# Reshaping an antibody against the toxin YoeB

The antibody covers a surface near the N terminus of YoeB, a toxin from the Parcubacteria group. A short strand runs into a helix rich in arginine and lysine, and a second helix lies alongside. Every gain, loss or lack of change described here is a computed estimate rather than a measurement, as is every structure.

The target, possibly one domain of the protein: MYTLSPTRRYVDAAKKFNEKTKEKLKAQHELLAENPFHPSLRTKPLKGKLRGIFSFRIGRDRRGLFAINTQDKIIELLRLDWRSRIYQ

The starting antibody Fv: VH: EVQLQQSGAELVRPGASVKLSCTTSGFTFTFGLMHWVKQRPEQGLEWIGRLDPEDGDTKYDPKFQGKATITVDTSSNTAYLHLSSLTSEDTAVYYCDGDDGLTTVEYWGPGTSVTVSS VL: DIVMTQSPSSLTVTTGEKVTMTCKSSQSLDFLGAKQNLLTWYQQKPGQSPKLLIYWTSNRHSGVPDRFTGSGSGTDFTLSISGVQAEDLAVYYCQNIGSSTYTFGAGTKLELK

Here is the predicted structure of the unmutated complex.
């Protein structure tokens, strides 16, 4: 089991979601804690400036970014944003 | 290494305004949230508000609506706290509290003393 | 608006004693199934800036001694110090990170006899 450690920015972004999206995010957090590469997360590694960071899917049009500390079993939850903006 | 520096002590008259600064270093491309906190003499901590430097979004405690305005100059890695219409209730130490946006670790500035005196 | 209530307002103890202080929030601080409650503890020694002590209820910040333990969930949170040392004299504040405002509790002042 991984410990999820959100940044204050991640928490702020989550607060802006409507209740339906928050329920989807809750489900994704549960999957991340069990297995950050669970198929339902659609996890993918990022490139370039974001090398070492991963994305996961929340519903159709939102993404989250995270980093993994495998030694300490910590997932650092970094950002949430619209699909079209998350990679900028 | 992340370091926060705050501007020097202010002695101001009632009714004036003051602009306090908090400069960050050690960030590369990610800027975390910048928070401002008030502490009156021998009293507790009061959260004023926070700014997201990436998009300029701000949130304030209702007590500070109209009193405090938080801004940022990203080119200089400096956040500002503007305090208007100063009264004796504004006499306090003001702290900035930031993070690097990559971890849950927080860094606190040394505080700026503001004294409102006639 | 989340109200944060800390108790007691002050404690007077002897070095080596165990102390416990509490922080209660008016609403749950659970973060969306992440198994993290969004509560932070700060230590402020006389004449100093506040310092991050424990984040997300139970995680010690780097350099914080093992004698500091945070616990709790939902609305009820506890900071314990096993074997209080002279350098632990401070005011301890909890802060809510889970609402639209990042409110602090009023603080618990720790003093030695």
């Amino acid at each position: 089991m991984y410990t999820l450690s959100p940044t204050r920015r991640y928490v702020d972004a989550a607060k802006k979601f409507n209740e339906k999206t928050k329920e989807k995010l809750k489900a994704q957090h549960e999957l991340l804690a069990e297995n950050p590469f669970h198929p339902s997360l659609r996890t993918k590694p990022l490139k370039g400036k974001l090398r070492g960071i991963f994305s996961f899917r929340i519903g159709r049009d939102r993404r989250g970014l995270f980093a993994i500390n495998t030694q300490d079993k910590i997932i650092e939850l970094l950002r949430l944003d619209w699909r079209s903006r998350i990679y900028q | 290494e992340v370091q926060l520096q705050q501007s020097g002590a202010e002695l101001v008259r009632p009714g004036a305004s003051v602009k306090l600064s908090c400069t960050t270093s050690g960030f590369t491309f990610t800027f975390g949230l910048m928070h401002w906190v008030k502490q009156r003499p021998e009293q507790g901590l009061e959260w004023i508000g926070r700014l997201d430097p990436e998009d300029g979004d701000t949130k304030y405690d209702p007590k500070f609506q109209g009193k405090a305005t938080i801004t940022v100059d990203t080119s200089s890695n400096t956040a500002y706290l503007h305090l208007s219409s100063l009264t004796s209730e504004d006499t306090a130490v003001y702290y900035c509290d930031g993070d690097d946006g990559l971890t849950t670790v927080e860094y606190w500035g040394p505080g700026t003393s503001v004294t409102v005196s006639s | 608006d989340i109200v944060m209530t800390q108790s007691p307002s002050s404690l007077t103890v002897t070095t080596g004693e165990k102390v416990t202080m509490t922080c209660k929030s008016s609403q749950s601080l659970d973060f969306l199934g992440a198994k993290q409650n969004l509560l932070t503890w700060y230590q402020q020694k006389p004449g100093q800036s506040p310092k991050l002590l424990i984040y997300w209820t139970s995680n010690r910040h780097s350099g914080v001694p093992d004698r500091f333990t945070g616990s709790g969930s939902g609305t009820d949170f506890t900071l314990s110090i096993s074997g209080v040392q002279a350098e632990d004299l401070a005011v301890y504040y909890c802060q809510n990170i889970g609402s639209s405002t990042y409110t602090f509790g009023a603080g618990t002042k720790l003093e030695l006899k």

Antibody residues carry HC or LC for the heavy or light chain and are numbered sequentially along each; unprefixed residues belong to the target. At the outset, HC acids face Arg8, Arg9 and Lys16, while LC CDR1 lies across a more hydrophobic patch formed by Leu4, Pro6, Tyr10, Val11, Ala14 and His29. Each design is built on, and compared with, the best so far, called the working design.

## HC Glu99 and LC Arg36

With glutamate in place of HC Asp99 and arginine in place of LC Gln36, predicted binding is sharply reduced. The longer CDR3 acid keeps the salt bridge to Arg8 and adds packing and a hydrogen bond. The arginine, however, leaves Leu4, whose backbone the glutamine hydrogen-bonded, for Thr3. Losing that hold may be the cost.

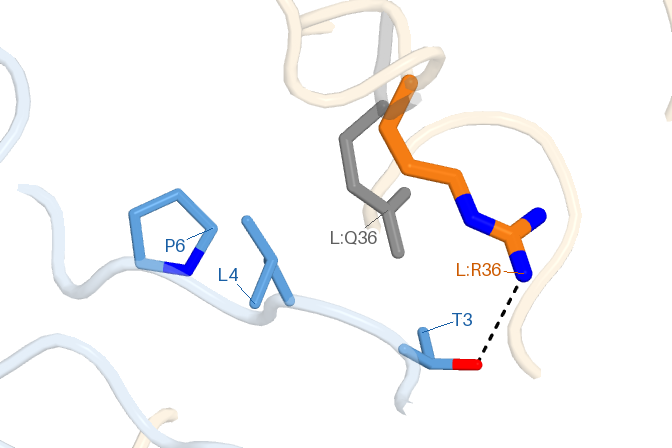
Arginine (orange) in place of LC Gln36 (gray), with the target's Thr3, Leu4 and Pro6 (blue). Dashes in these pictures mark polar contacts in a single prediction; only those that persist from model to model count as bonds in the text.

## HC Arg98 and Asp103, LC Phe36 and Ala102

Arginine in place of HC Gly98, aspartate in place of HC Thr103, phenylalanine in place of LC Gln36 and alanine in place of LC Tyr102 are together predicted to be harmful. HC Arg98 only grazes Arg8, and HC Asp103 sits near the like-charged Glu76. The LC replacements forfeit hydrogen bonds to Leu4 and Asp12, and HC Asp99 loses its salt bridge, so blame is hard to assign.

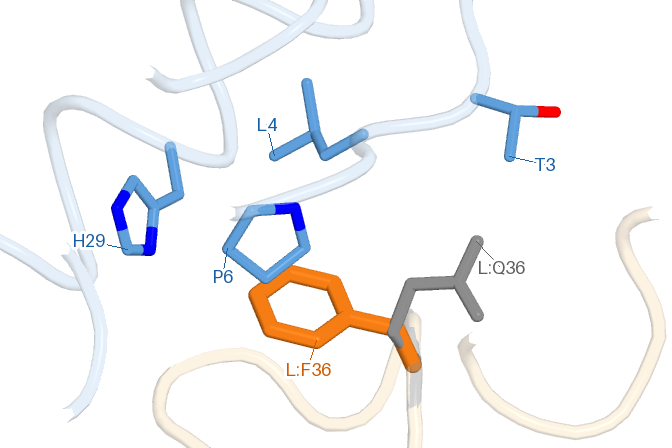
Phenylalanine in place of LC Gln36, near Thr3, Leu4, Pro6 and His29.

## HC Trp31 and Thr106

Tryptophan in place of HC Phe31, with threonine in place of HC Glu106, is expected to enhance affinity. The CDR1 tryptophan keeps the backbone hydrogen bond to Arg9, while the CDR3 threonine still rests against Arg8 but cannot form the old salt bridge. The contacts do not explain the gain. This becomes the working design.

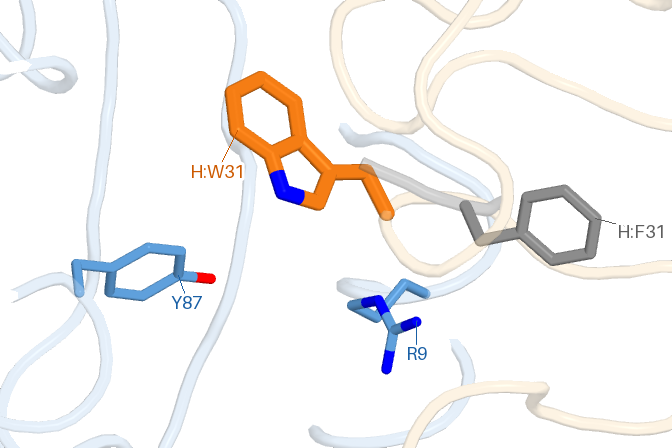
Tryptophan in place of HC Phe31, near Arg9 and Tyr87.

## HC Ser30 and LC Arg32

Serine in place of HC Thr30 and arginine in place of LC Leu32 are predicted to diminish binding greatly. The complex cannot be modelled reliably, so only the old contacts are informative. The threonine's backbone bonded to Arg9, and the leucine lay against Lys22, Leu25 and Lys26, where an added positive charge would plausibly be repelled.

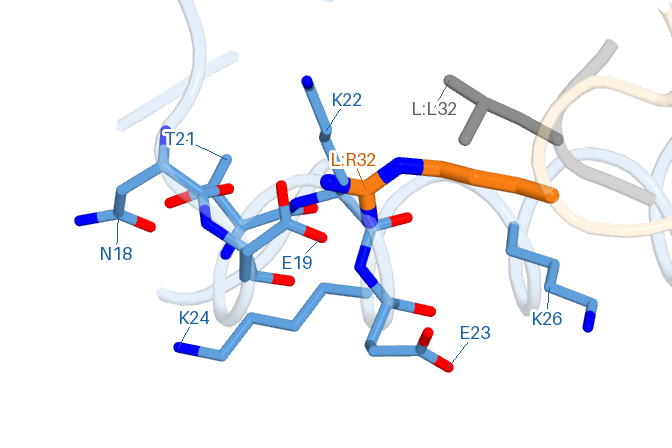
Arginine in place of LC Leu32, laid onto the earlier design's pose near Glu19, Lys22, Glu23 and Lys26.

## HC Phe31 and Asp106, LC Gln34 and Ser97

This design has phenylalanine in place of HC Trp31, aspartate in place of HC Thr106, glutamine in place of LC Ala34 and serine in place of LC Ile97. Predicted binding is essentially unchanged. The phenylalanine reaches Leu50 and Tyr87, the aspartate pairs with Arg8, the glutamine bonds to His29, and the serine's backbone bonds to Lys15. LC Leu32 loses its own bond to His29, perhaps offsetting these additions. None is kept.

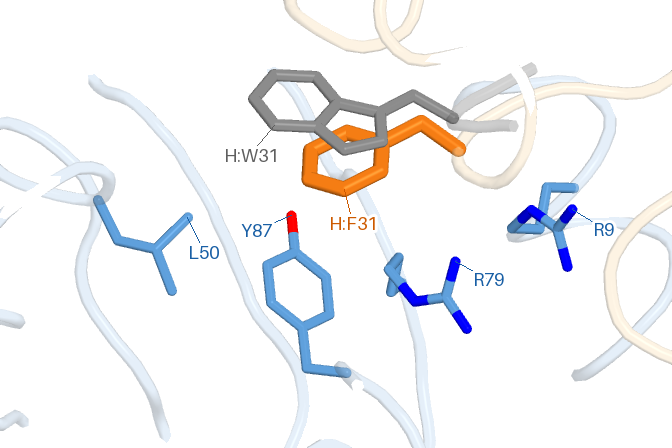
Phenylalanine in place of HC Trp31, near Arg9, Leu50, Arg79 and Tyr87.

## HC Trp52 and LC Lys33

Tryptophan in place of HC Asp52 and lysine in place of LC Gly33 are expected to reduce affinity. The CDR2 tryptophan spreads along the helix from Arg9 to Lys16 and bonds to Asp12, but sacrifices the salt bridge to Arg9. The lysine lies against Lys26. Both make the antibody more positive, which probably suits this basic surface poorly.

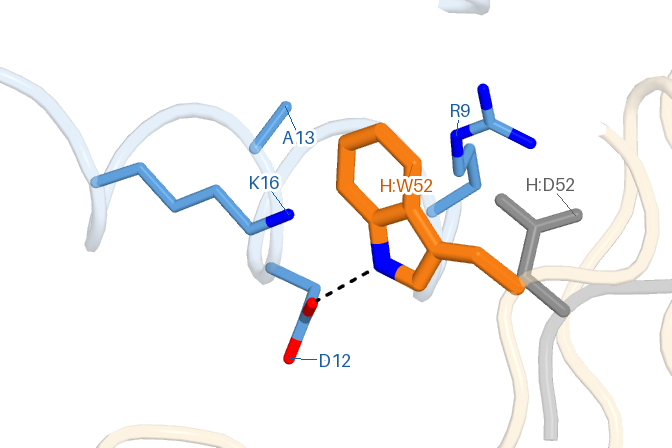
Tryptophan in place of HC Asp52, near Arg9, Asp12, Ala13 and Lys16.

## LC Tyr31 and Met32

Predicted binding is much reduced with tyrosine in place of LC Phe31 and methionine in place of LC Leu32. The tyrosine retains Pro6, Tyr10 and His29 but lets go of Val11 and Ala14, suggesting that its hydroxyl fits badly. The methionine stays on the second helix, without the leucine's Lys22 contact or backbone bond to His29.

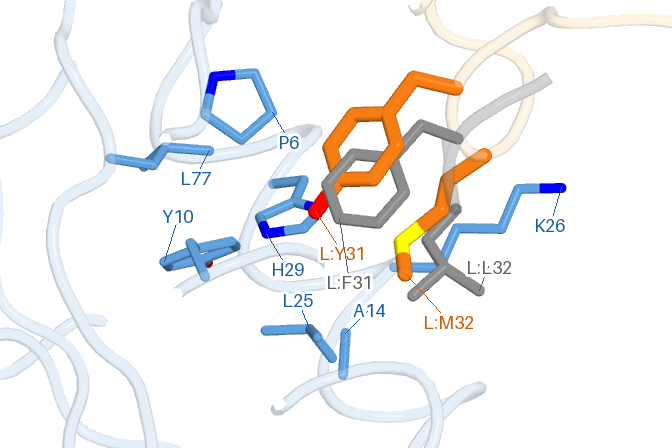
Tyrosine in place of LC Phe31 and methionine in place of LC Leu32, near Pro6, Tyr10, Ala14, Leu25, Lys26 and His29.

## HC Pro32 and LC Ile31

Proline in place of HC Gly32, combined with isoleucine in place of LC Phe31, is predicted to diminish binding. The glycine's backbone bond to Arg9 disappears, the isoleucine makes only glancing contact, and the antibody shifts on the target. A short, branched side chain seems unable to fill the phenyl ring's site.

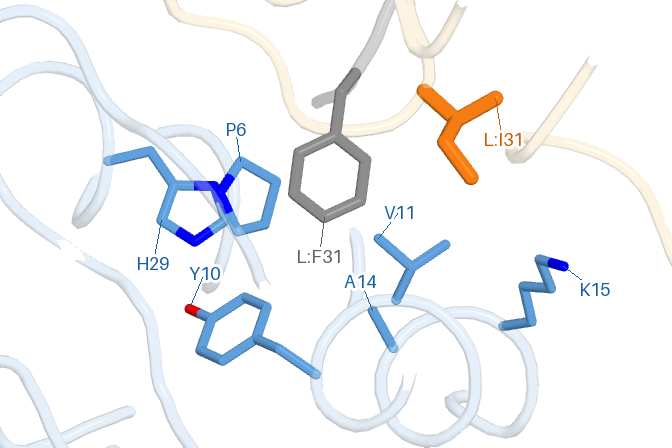
Isoleucine in place of LC Phe31, near Pro6, Tyr10, Val11, Ala14 and His29.

## HC Lys50 and LC Trp32

Lysine in place of HC Arg50 and tryptophan in place of LC Leu32 are predicted to be harmless, though no help. The CDR2 lysine preserves the salt bridge to Asp12 without the arginine's close approach to Lys16. The tryptophan trades Leu25 for Ala14 and Lys15 and keeps the backbone bond to His29, so this site apparently accommodates bulk. The working design stands.

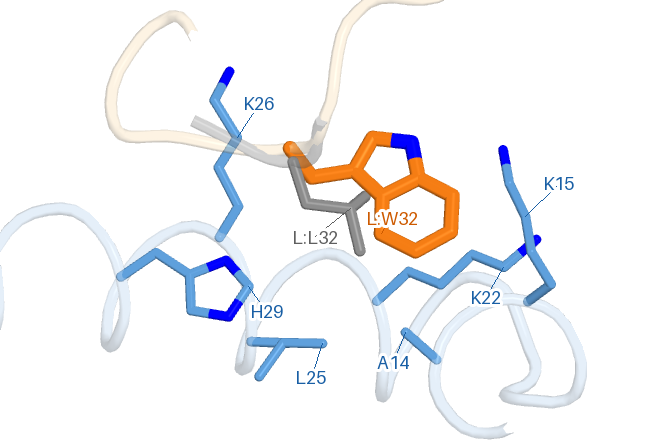
Tryptophan in place of LC Leu32, near Ala14, Lys15, Lys22, Lys26 and His29.

## HC Pro104 and LC Asp100

With proline in place of HC Thr104 and aspartate in place of LC Ser100, predicted binding is improved. Both CDR3 positions only brush the target, before and after. Proline may stiffen its loop, and aspartate may feel the pull of nearby Lys15, but the contacts establish neither. Both pass into the working design.

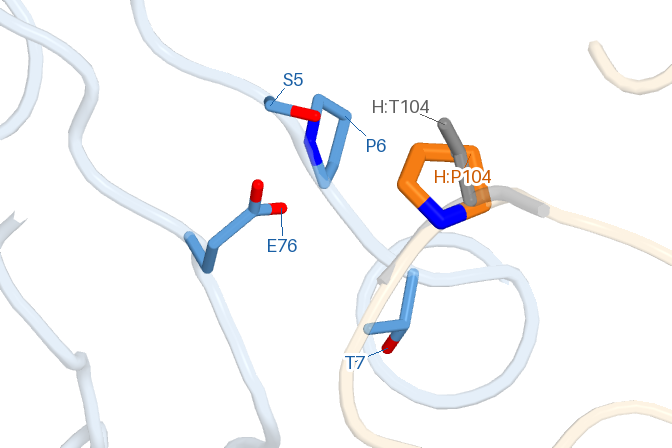
Proline in place of HC Thr104, near Ser5, Pro6, Thr7 and Glu76.

## HC Leu101 and LC Trp36

Leucine in place of HC Gly101 and tryptophan in place of LC Gln36 are predicted to be very harmful. The leucine scarcely reaches Leu78. The tryptophan keeps the bond to Leu4 and extends over Pro6, Tyr10, His29 and Leu77, while LC Phe31 loses Pro6, Tyr10 and Val11. The new ring appears to crowd out its neighbor.

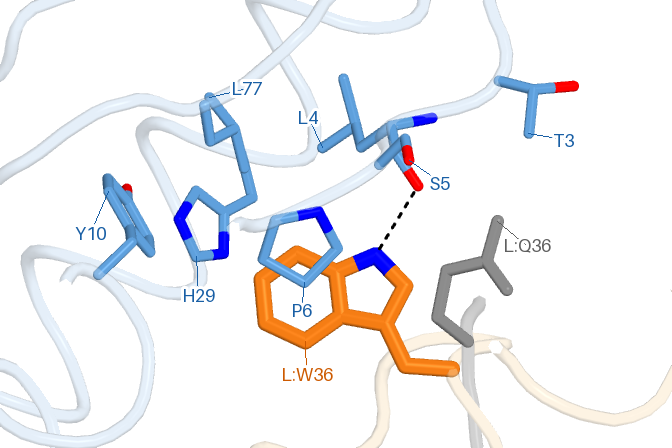
Tryptophan in place of LC Gln36, near Leu4, Pro6, Tyr10, His29 and Leu77.

## LC Tyr32 and Tyr38

Tyrosine in place of both LC Leu32 and LC Leu38 is expected to reduce affinity. LC Tyr32 broadens the contact around Lys22 to Ala14, Leu25 and Lys26. LC Tyr38 gives up the leucine's snug fit against Val11, making it the likelier culprit.

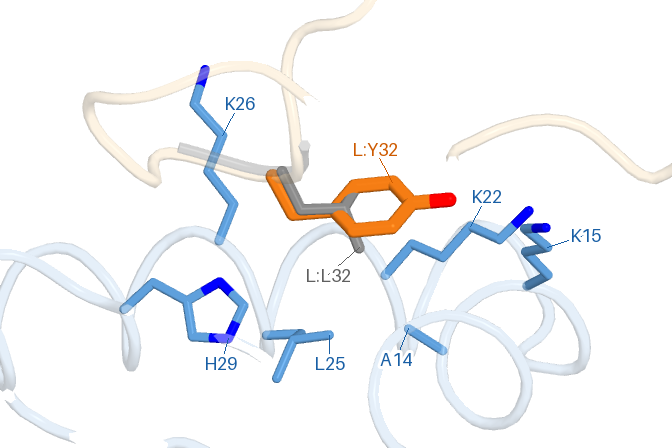
Tyrosine in place of LC Leu32, near Ala14, Lys22, Leu25, Lys26 and His29.

## HC Arg32 and Thr33, LC Leu36 and Gln102

Here arginine stands in place of HC Gly32, threonine in place of HC Leu33, leucine in place of LC Gln36 and glutamine in place of LC Tyr102. Predicted binding is reduced. HC CDR1 loses the glycine's bond to Arg9 and the leucine's packing against Arg8 and Arg9, and LC Leu36 cannot bond to Leu4. LC Gln102 bonds to Arg8 as well as Asp12, and HC acids gain salt bridges to Lys16, apparently without compensating.

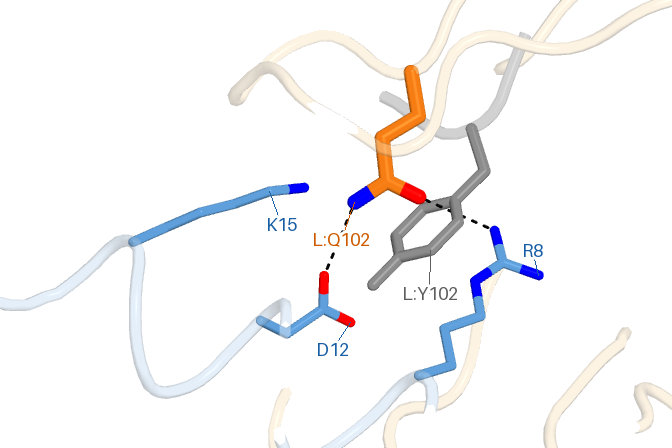
Glutamine in place of LC Tyr102, near Arg8, Asp12 and Lys15.

## LC Met56 and Ser102

Methionine in place of LC Trp56 and serine in place of LC Tyr102 leave predicted binding about the same. The CDR2 methionine still covers Pro6 but drops the bond to its backbone, and the serine no longer reaches Asp12. Both hydrogen bonds look dispensable here. Neither replacement is retained.

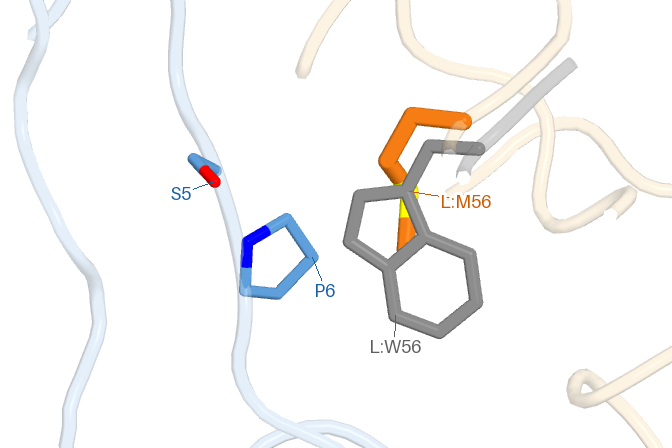
Methionine in place of LC Trp56, near Ser5 and Pro6.

## LC Tyr32 and Arg98

Tyrosine in place of LC Leu32, now with arginine in place of LC Gly98, is predicted to be neutral. The tyrosine again adds Ala14 and Lys26, while the arginine, like the glycine, hardly meets Lys15. This supports suspecting LC Tyr38 in the earlier pairing. The working design stays.

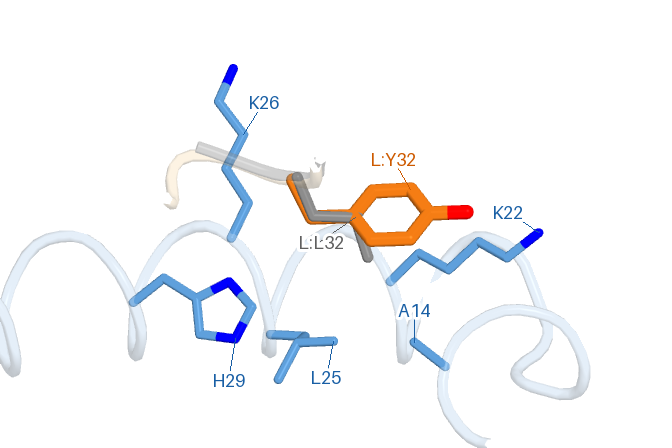
Tyrosine in place of LC Leu32, near Ala14, Lys22, Leu25, Lys26 and His29.

## HC Gln97 and Tyr102, LC Ile32 and Ala98

Glutamine in place of HC Asp97, tyrosine in place of HC Leu102, isoleucine in place of LC Leu32 and alanine in place of LC Gly98 are together predicted to boost binding. The isoleucine extends the Lys22 contact to Leu25, Lys26 and His29. The glutamine abandons a salt bridge to Arg8, and the tyrosine and alanine remain peripheral. Elsewhere, HC Asp52 and HC Asp55 pair with Lys16. No single replacement can take the credit, and all enter the working design.

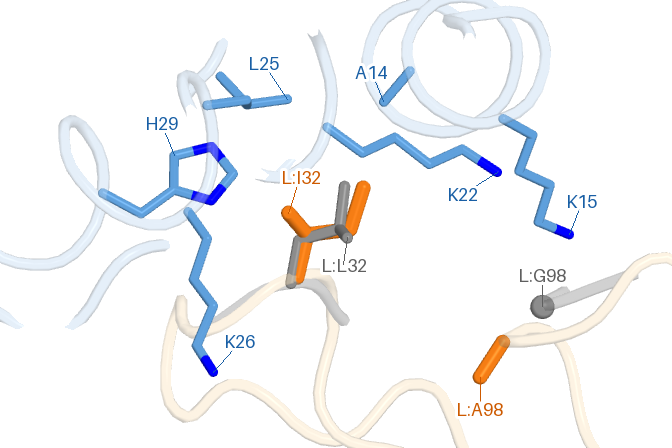
Isoleucine in place of LC Leu32 and alanine in place of LC Gly98, near Lys15, Lys22, Leu25, Lys26 and His29.

## HC Ser103 and Phe104, LC Phe34 and Pro97

Serine in place of HC Thr103, phenylalanine in place of both HC Pro104 and LC Ala34, and proline in place of LC Ile97 are expected to reduce affinity. HC Phe104 lies against Thr7, Arg8 and Val11, but both HC positions lose backbone bonds to Arg8, and LC Pro97 loses the isoleucine's packing there. LC Phe34 moves from Leu4 onto Pro6 and Leu77 as LC Phe31 loses Pro6 and Tyr10, again suggesting crowding.

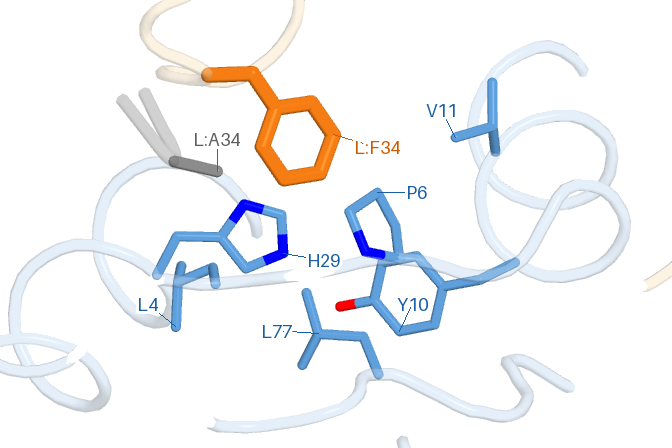
Phenylalanine in place of LC Ala34, near Leu4, Pro6, Tyr10, His29 and Leu77.

## HC Asn33 and LC Trp31

Asparagine in place of HC Leu33 and tryptophan in place of LC Phe31 are predicted to diminish binding severely. The asparagine exchanges packing against Asp12 for a hydrogen bond. The tryptophan touches the same residues as the phenylalanine, though LC Ile32 loses Lys22 and LC Ala34 loses His29. The larger ring may strain the loop, but the contacts hardly explain so large a drop.

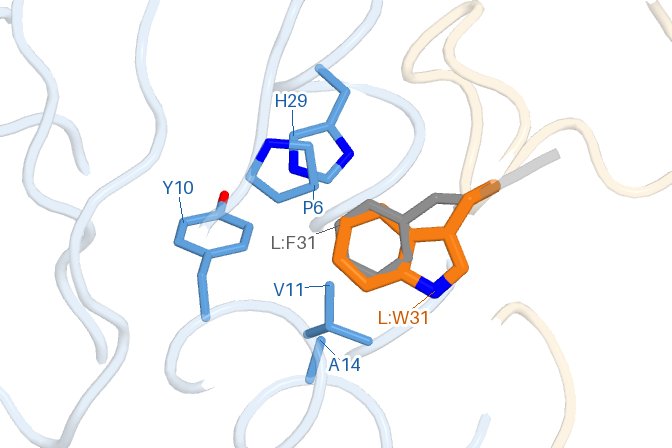
Tryptophan in place of LC Phe31, near Pro6, Tyr10, Val11, Ala14 and His29.

## What YoeB wants from a binder

The best design carries HC Trp31, Gln97, Tyr102, Pro104 and Thr106, with LC Ile32, Ala98 and Asp100. Its interface is confidently modelled, and its predicted binding is greatly improved over the start.

Its sequence: VH: EVQLQQSGAELVRPGASVKLSCTTSGFTFTWGLMHWVKQRPEQGLEWIGRLDPEDGDTKYDPKFQGKATITVDTSSNTAYLHLSSLTSEDTAVYYCQGDDGYTPVTYWGPGTSVTVSS VL: DIVMTQSPSSLTVTTGEKVTMTCKSSQSLDFIGAKQNLLTWYQQKPGQSPKLLIYWTSNRHSGVPDRFTGSGSGTDFTLSISGVQAEDLAVYYCQNIASDTYTFGAGTKLELK

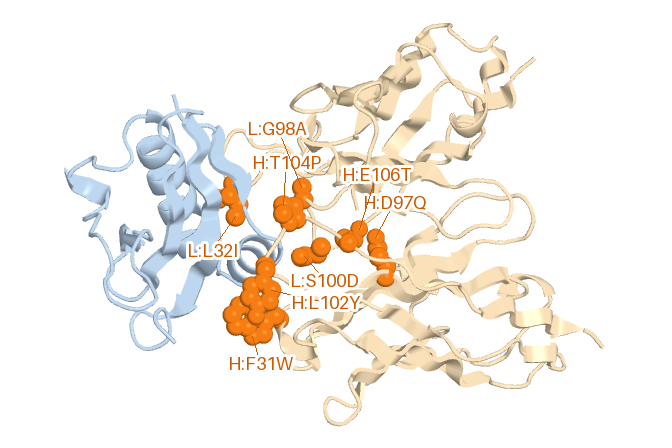
The final complex, with the target pale blue, the antibody pale orange and side chains that differ from the start as orange spheres.

Because replacements always come in groups, the lessons are inferences. The predictions favor LC Phe31 on the patch spanning Pro6, Tyr10, Val11, Ala14 and His29, and LC Gln36 against the Leu4 backbone; every design altering either fares worse. Around them, they favor a small LC Ala34, LC Leu38 on Val11, and an uncharged residue at LC 32, with isoleucine in the best design and aromatics tolerated.

On the basic helix, they favor HC CDR2 acids: HC Asp52 and HC Asp55 for Lys16, and HC Glu54 for Arg9 and the nearby Arg85. Arg8 seems not to need every available salt bridge, and is finally held by packing and by backbone bonds from HC Thr103 and HC Pro104. LC CDR3 hydrogen-bonds to Lys15.

The predictions argue against positive charge facing Lys22 and Lys26, large rings that crowd LC Phe31, and disturbing HC Gly32 or HC Leu33.